User: The target is a bacterial HEPN domain-containing protein.

Target sequence: MTSPLENLAGSSGPLSAEPPDKKEVAGLLRSGLARLADAHSDALSLESRFDLAYNAAHALSLAALRRAGYRARHRYIVFQVLPHTLGLGPEVWRVLAKAHDLRNLAEYEGHVEVDRRLVNDVIAACERVSDALER

Starting nanobody, numbered sequentially: DVQLVESGGGLVQAGGSLRLSCAASGFTFSDYDMYWGRQAPGKGREWVSGILDGSSSTAYASSVKGRFTISRDNAKNTLYLQMNNLKPEDTALYYCARRDYGPYYPPENYWGQGTQVTVSS

In silico complex, binder last:
């Protein structure tokens, strides 16, 4: 039986197989954990904390994927595969998918107003990713 | 069945205002992010504004920021778009959409039928 990650790693799929690189994974973990720590700062704007928390979640989710021996072709896929890389359900990956969608809209098309609840939800989802990585 | 029914469109002079409504049924409205899009004659559909399910987080296209305000009433299962200071270039068929975050990218939209907004000079 082929794993879910192997099924996504076809020649036209969103993943490609690539052996883990220990230096790359360590760098992603360091960067992700540093951004997550910064995202807790009440001295920063909600928008800055949102950006930090989103990028932390992306770096940590990518670390999990790279540790599993796969490379992402798109930023979004690292969240979609969290059930397979870290055993995390939709209560985590859907929050991160919303954050990704909102970030893309801000980057290309307009203006975003984030509130404290959204920021807290993204931080909490990112902490679930961090905790799952330590297992 | 999921249904999204837009209303409130019409003909208005430049500088005027309209308020669009989108009545939602067939799903738990408060669980979903909701969007407005529009399609002008001869052009592709473009994103206008979005509002998240569990927060007051909103987003606007640059072309409408400061003029349009998105809101929702979860008790009435209704999405709104207040459009002020309308311009002829705002003329389009306006659609509401439910944003579906599935396990695959990109997320899909479930679109309504649309309501026509026409802004005369």
């Amino acid at each position: 039986m082929t794993s879910p990650l192997e099924n996504l790693a076809g020649s036209s799929g969103p993943l490609s197989a690539e052996p883990p690189d220990k230096k790359e994974v360590a760098g992603l973990l360091r960067s992700g954990l540093a951004r997550l720590a910064d995202a807790h700062s009440d001295a920063l704007s909600l928008e800055s904390r949102f950006d930090l928390a989103y990028n932390a979640a992306h770096a940590l989710s990518l670390a999990a994927l790279r540790r599993a021996g796969y490379r992402a072709r798109h930023r979004y896929i690292v969240f979609q595969v969290l059930p397979h890389t870290l055993g995390l359900g939709p209560e985590v990956w859907r929050v991160l998918a919303k954050a990704h969608d909102l970030r893309n809209l801000a980057e290309y098309e307009g203006h975003v107003e984030v509130d404290r609840r959204l920021v807290n939800d993204v931080i909490a989802a990112c902490e679930r990713v961090s905790d799952a990585l330590e297992r | 069945d999921v249904q999204l029914v837009e209303s409130g469109g019409g003909l208005v002079q430049a500088g005027g205002s309209l308020r669009l409504s989108c009545a939602a049924s067939g799903f738990t409205f408060s669980d979903y992010d909701m969007y407005w899009g529009r399609q002008a004659p001869g052009k592709g559909r473009e994103w206008v504004s979005g509002i998240l399910d569990g927060s007051s987080s909103t987003a606007y296209a640059s072309s409408v920021k400061g003029r349009f305000t998105i809101s929702r009433d979860n008790a009435k299962n209704t999405l709104y778009l207040q459009m002020n200071n309308l311009k002829p270039e705002d003329t389009a068929l306006y659609y509401c959409a439910r944003r579906d975050y599935g396990p695959y990218y990109p997320p899909e939209n479930y679109w309504g039928q649309g309501t026509q907004v026409t802004v005369s000079s």

All structures and outcomes here come from computation, not experiment.

Binder Tyr105, in CDR3, rests against target Tyr76 and His100 and hydrogen-bonds to Asn104. Rate Y105T: helps, hurts, or neutral?

Expert: Predicted neutral, so the starting design remains the parent. Thr105 trades those contacts for a backbone hydrogen bond to target Gln80, while binder Tyr104 reaches target Leu8 and His84. Gains and losses may cancel.

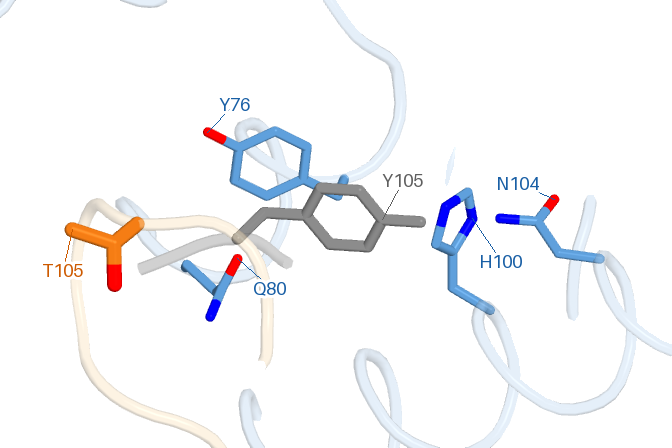
Y105T near target Tyr76, Gln80, His100 and Asn104, with the old side chain gray, the new orange and target residues blue. Only one of the repeated predictions is pictured each time, with dashes for its possible hydrogen bonds; only those that persist from model to model count as bonds in the text.

User: Binder Ser55 grazes target Asp115, Arg117 and Leu118, while binder Pro103 and Tyr104 skim the area around target Gln80. With S55D+P103F+Y104N, how would the binder fare?

Expert: Likely far worse than the parent. No reliable binding arrangement emerges, so no single mutation can be blamed.

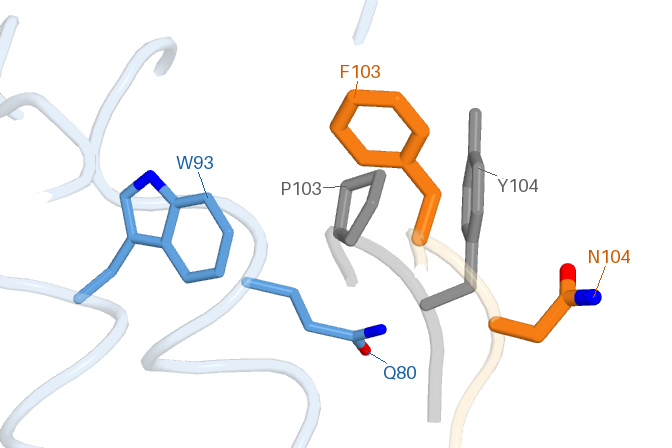
P103F+Y104N overlaid on the parent's pose, near target Gln80 and Trp93.

User: Would S55G+R99S+Y105L hurt binding? Besides Ser55 and Tyr105, it replaces binder Arg99, which forms a salt bridge with target Asp101.

Expert: Yes, it's predicted to hurt badly, leaving the binder's placement uncertain. Losing the salt bridge may contribute, though this variant doesn't isolate it.

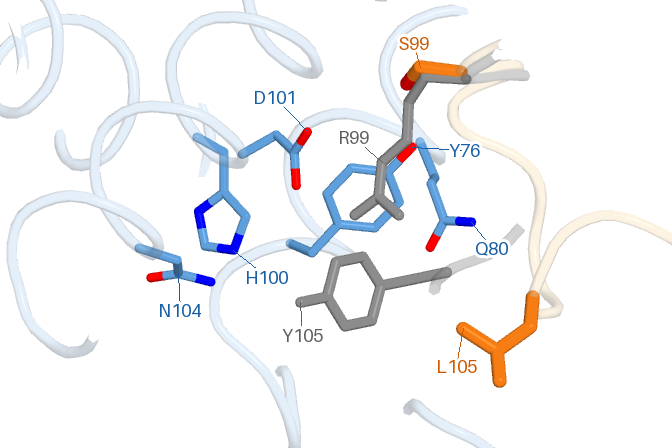
R99S+Y105L overlaid on the parent's pose, near target Tyr76, His100, Asp101 and Asn104.

User: Binder Ser57, in CDR2, hydrogen-bonds to the backbone and side chain of target Asp115. How does S57D rate?

Expert: It's expected to hurt severely. No convincing complex forms, plausibly because a hydroxyl that suits target Asp115 becomes a carboxylate that repels it.

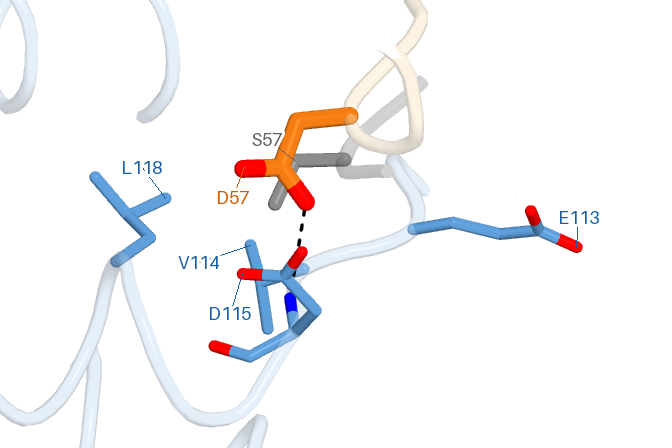
S57D beside target Glu113, Val114, Asp115 and Leu118.

User: The backbone of binder Gly102, in CDR3, hydrogen-bonds to target Tyr76. Were the binder to carry G102D, how would it compare?

Expert: Likely better, and it becomes the parent. The backbone bond moves to target Gln80, and CDR2 gains packing against target Leu102 and Leu118, although binder Tyr35 loses its bond to target Asp101. Aspartate is less flexible than glycine and may steady a loop shape that seats the binder better.

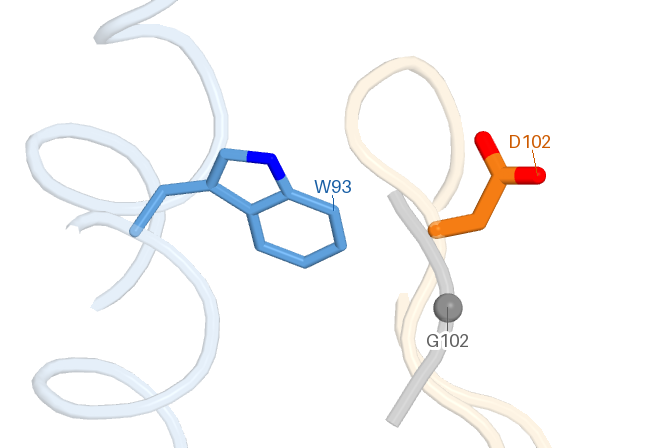
G102D with target Trp93.

User: Binder Tyr104 now lies against target Pro4 and His84. Would Y104D hurt binding?

Expert: No, it's predicted to help, and it joins G102D in the parent. Asp104 hydrogen-bonds to target His84. A carboxylate is a good acceptor for histidine and may suit this spot better than an aromatic ring.

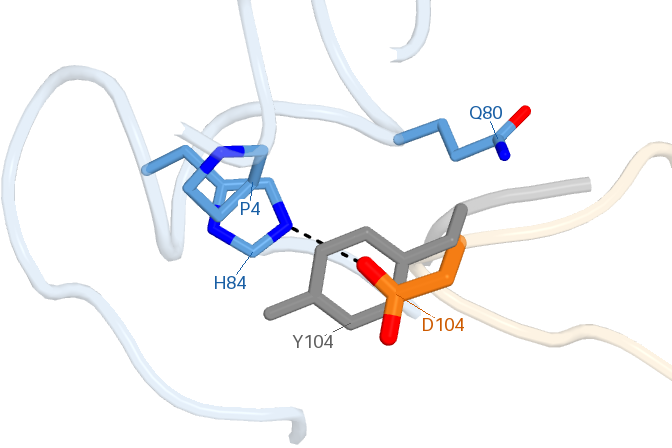
Y104D near target Pro4, Gln80 and His84.

User: Binder Tyr105 now hydrogen-bonds to target Gln80 through its backbone. Does Y105R help, hurt, or neither?

Expert: Neither, by prediction, so the parent stays. Arg105 keeps the same bond, which probably depends little on the side chain.

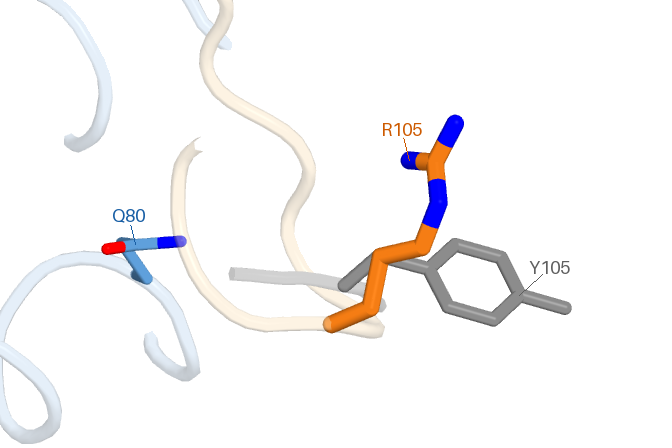
Y105R beside target Gln80.

User: Binder Ser56 hydrogen-bonds to target Asp115. Binder Pro103 sits against target Trp93 and, like binder Tyr105, bonds through its backbone to target Gln80. How would S56G+P103I+Y105Q fare?

Expert: Likely much worse than the parent. Gly56 makes no lasting contact, and binder Ser57 loses its bond to the target Asp115 backbone. Ile103 meets target Pro83 instead, while Gln105 keeps its backbone bond. A looser CDR2 or the loss of proline's rigidity could be responsible.

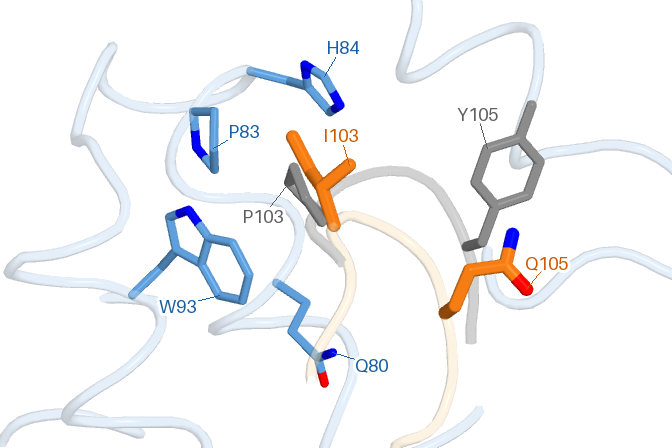
P103I+Y105Q near target Gln80, Pro83, His84 and Trp93.

User: In the binder, Gly50 brushes target Leu102 and Leu105, Gly54's backbone bonds to target Arg117, and Asp104 bonds to target His84. Would G50D+G54A+D104G hurt?

Expert: Yes, a large loss is predicted, with no dependable pose. Placing a charge beside leucines and removing the histidine's partner are both plausible costs, but they can't be separated here.

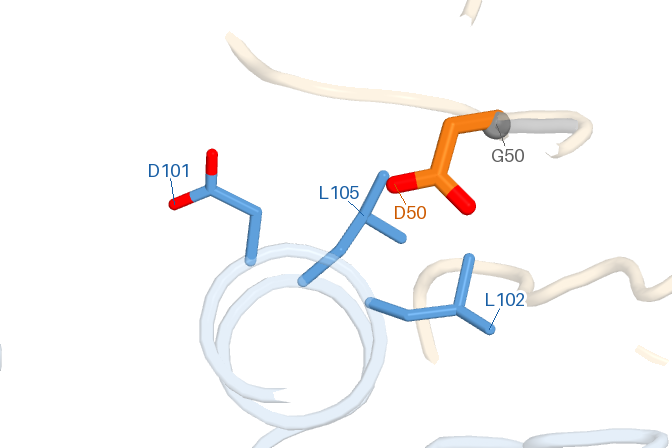
G50D overlaid on the parent's pose, near target Asp101, Leu102 and Leu105.

User: Binder Arg99, in CDR3, both presses against target Asp101 and pairs with its charge. Rate R99I: helps, hurts, or neutral?

Expert: Hurts greatly, in the prediction. Ile99 scarcely reaches target Asp101, and although binder Tyr35 regains its bond there, that apparently cannot replace a positive charge.

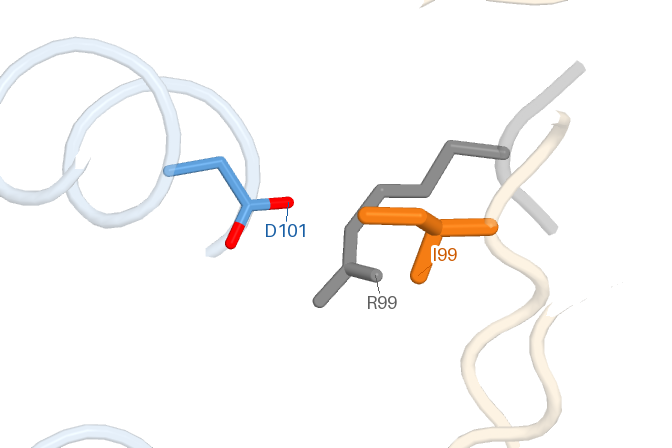
R99I beside target Asp101.

User: Binder Ser55, in CDR2, only skims target Asp115 and Arg117. How would a binder carrying S55T fare?

Expert: Likely on par with the parent, which is kept. Thr55, with its extra methyl, nestles against target Arg117 and Leu118, but binder Tyr101 loses contact with target Arg94, perhaps offsetting the gain.

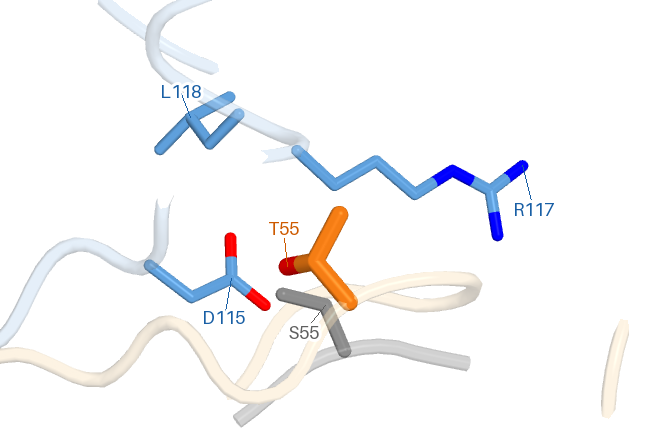
S55T near target Asp115, Arg117 and Leu118.

User: In the binder, Ser57 contacts target Asp115 and Leu118, Ala59 fits against target Leu102, Leu105 and Val112, and Pro106 grazes target Gln80. Would S57Y+A59I+P106T hurt?

Expert: Yes, it's predicted to hurt heavily, and the binder finds no clear placement. The larger side chains may crowd the CDR2 interface and disrupt its bonds to target Asp115, though individual effects are unresolved.

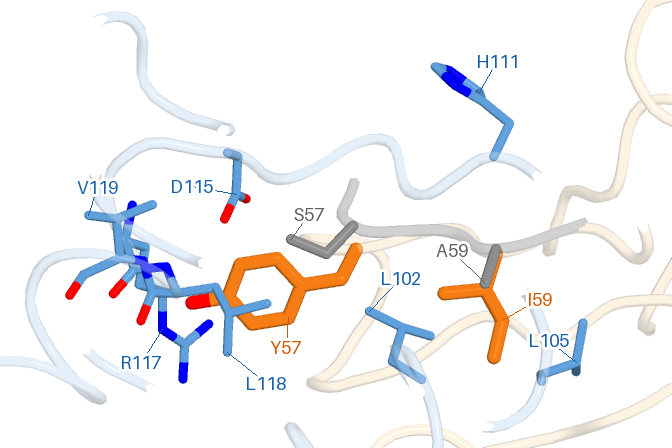
S57Y+A59I overlaid on the parent's pose, near target Leu102, Leu105, Asp115 and Leu118.

User: Binder Gly50, in CDR2, hardly reaches target Leu102 and Leu105. How does G50I rate?

Expert: It's predicted to hurt. Ile50 does pack against both leucines, but binder Tyr35 and Trp47 lose their hold on target Leu105. The added bulk seems to displace existing packing.

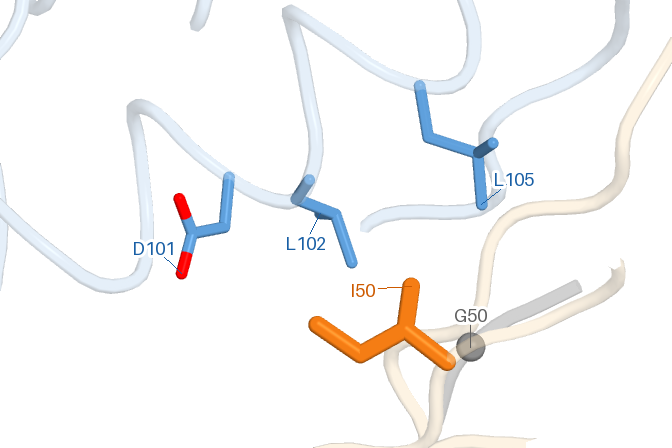
G50I near target Asp101, Leu102 and Leu105.

User: Binder Asp33, in CDR1, lies against target Lys98 in a salt bridge. Were the binder to carry D33W, how would it do?

Expert: Likely far worse than the parent. There is no trustworthy pose to inspect, but tryptophan may simply be too large beside this target helix.

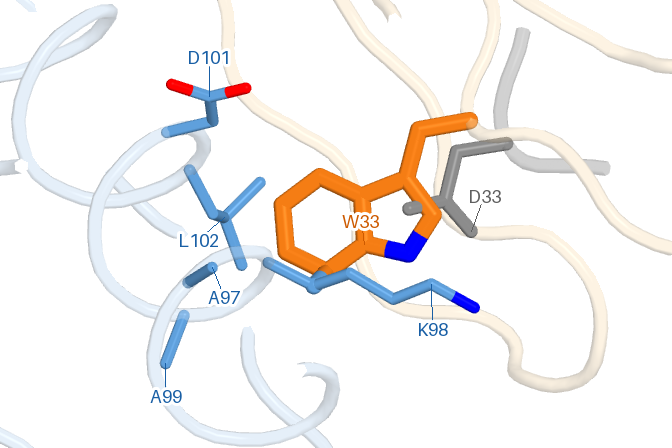
D33W near target Ala97, Lys98, Asp101 and Leu102.

User: Binder Tyr35, also in CDR1, leans on target Leu105. Would Y35T hurt binding?

Expert: Yes, it's expected to hurt sharply, with no well-defined complex. Threonine is probably too short to cover the leucine as the ring does.

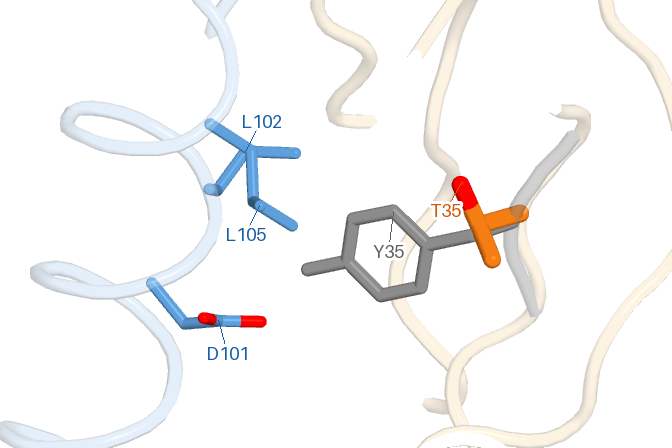
Y35T near target Asp101, Leu102 and Leu105.

User: Binder Ser55 brushes target Asp115 and Arg117, binder Ser56 bonds to that aspartate, and binder Asp102's backbone bonds to target Gln80. Rate S55T+S56G+D102G.

Expert: Predicted to hurt a lot. The binder shifts: Thr55 engages target Arg117, but both glycines make only faint contact, and binder Leu52 leaves target Leu102 and Leu118. Since S55T alone is neutral, suspicion falls on the glycines, which remove a hydroxyl and undo the favorable G102D.

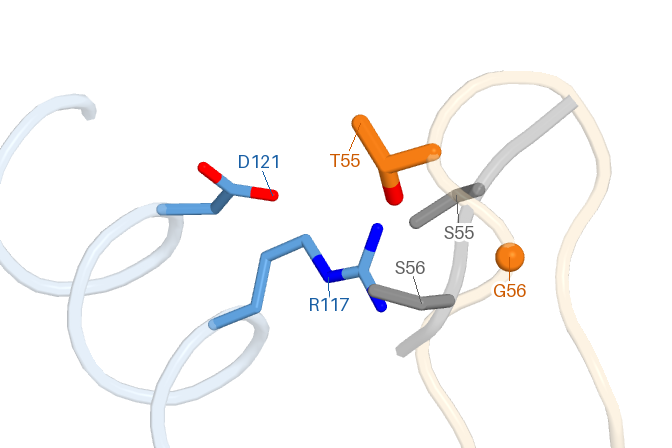
S55T+S56G near target Arg117 and Asp121, with the parent overlaid on the new pose.

User: In the binder, Asp33 pairs with target Lys98, Ser55 skims target Asp115 and Arg117, and Tyr105's backbone bonds to target Gln80. How would D33S+S55T+Y105R fare?

Expert: Likely far better, and it becomes the parent. Ser33 gives up the salt bridge, but binder Asp53 gains one with target Arg94, plus a backbone bond to target Lys98. Thr55 packs against target Arg117 and Leu118, and Arg105 keeps the backbone bond.

S55T and Y105R are each neutral alone, which points to D33S or the combination. A smaller residue at 33 may let binder Asp53 engage the target's basic side chains better, but D33S is never tested alone.

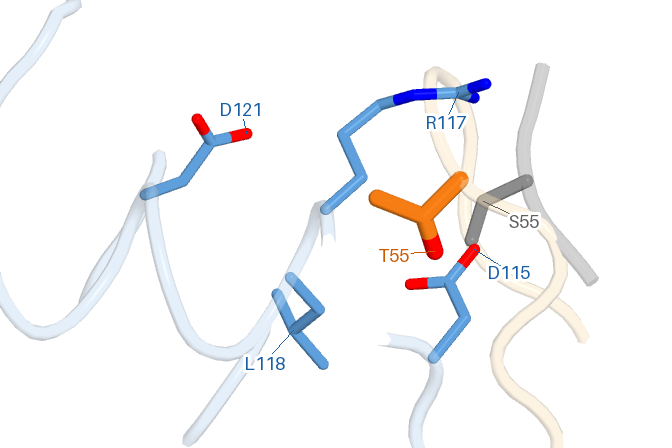
S55T near target Asp115, Arg117, Leu118 and Asp121.

User: Which design is best overall?

Expert: The one carrying D33S+S55T+G102D+Y104D+Y105R, predicted to be far better than the start, with a confidently modelled interface.

Its sequence: DVQLVESGGGLVQAGGSLRLSCAASGFTFSDYSMYWGRQAPGKGREWVSGILDGTSSTAYASSVKGRFTISRDNAKNTLYLQMNNLKPEDTALYYCARRDYDPDRPPENYWGQGTQVTVSS

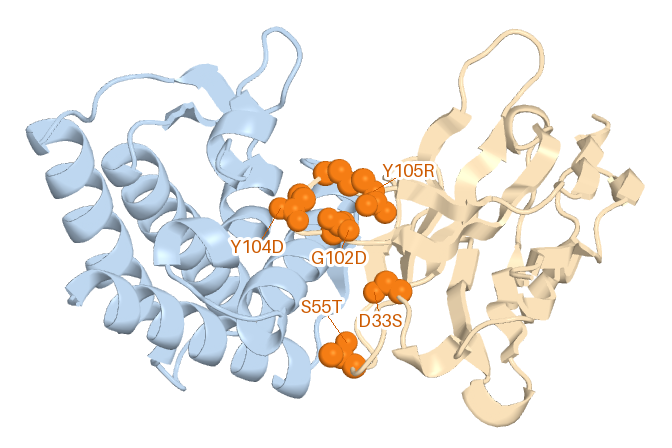
The final complex, with the target pale blue, the binder pale orange and side chains changed from the start as orange spheres.

User: What does this target want from a binder?

Expert: In CDR3, the predictions favor arginine at 99 for target Asp101, aspartate over glycine at 102, and aspartate at 104 for target His84. Binder Tyr101, never mutated, lies along the target helix from Trp93 to Asp101. Position 105 ends up bonding through its backbone and tolerates different side chains.

In CDR2, they favor small hydroxyl side chains at 56 and 57 beside target Asp115, and the best design has Asp53 facing target Arg94 and Lys98, with a small serine at 33 in CDR1. The target's hydrophobic Leu102, Leu105 and Leu118 are covered mainly by binder Tyr35, Trp47, Leu52 and Ala59.

They disfavor bulk at binder positions 33 and 50, negative charge at 57, and losing the ring at 35 or the charge at 99. Glycine at 56 and larger residues at 57 and 59 also look risky, though that evidence comes only from combined mutations.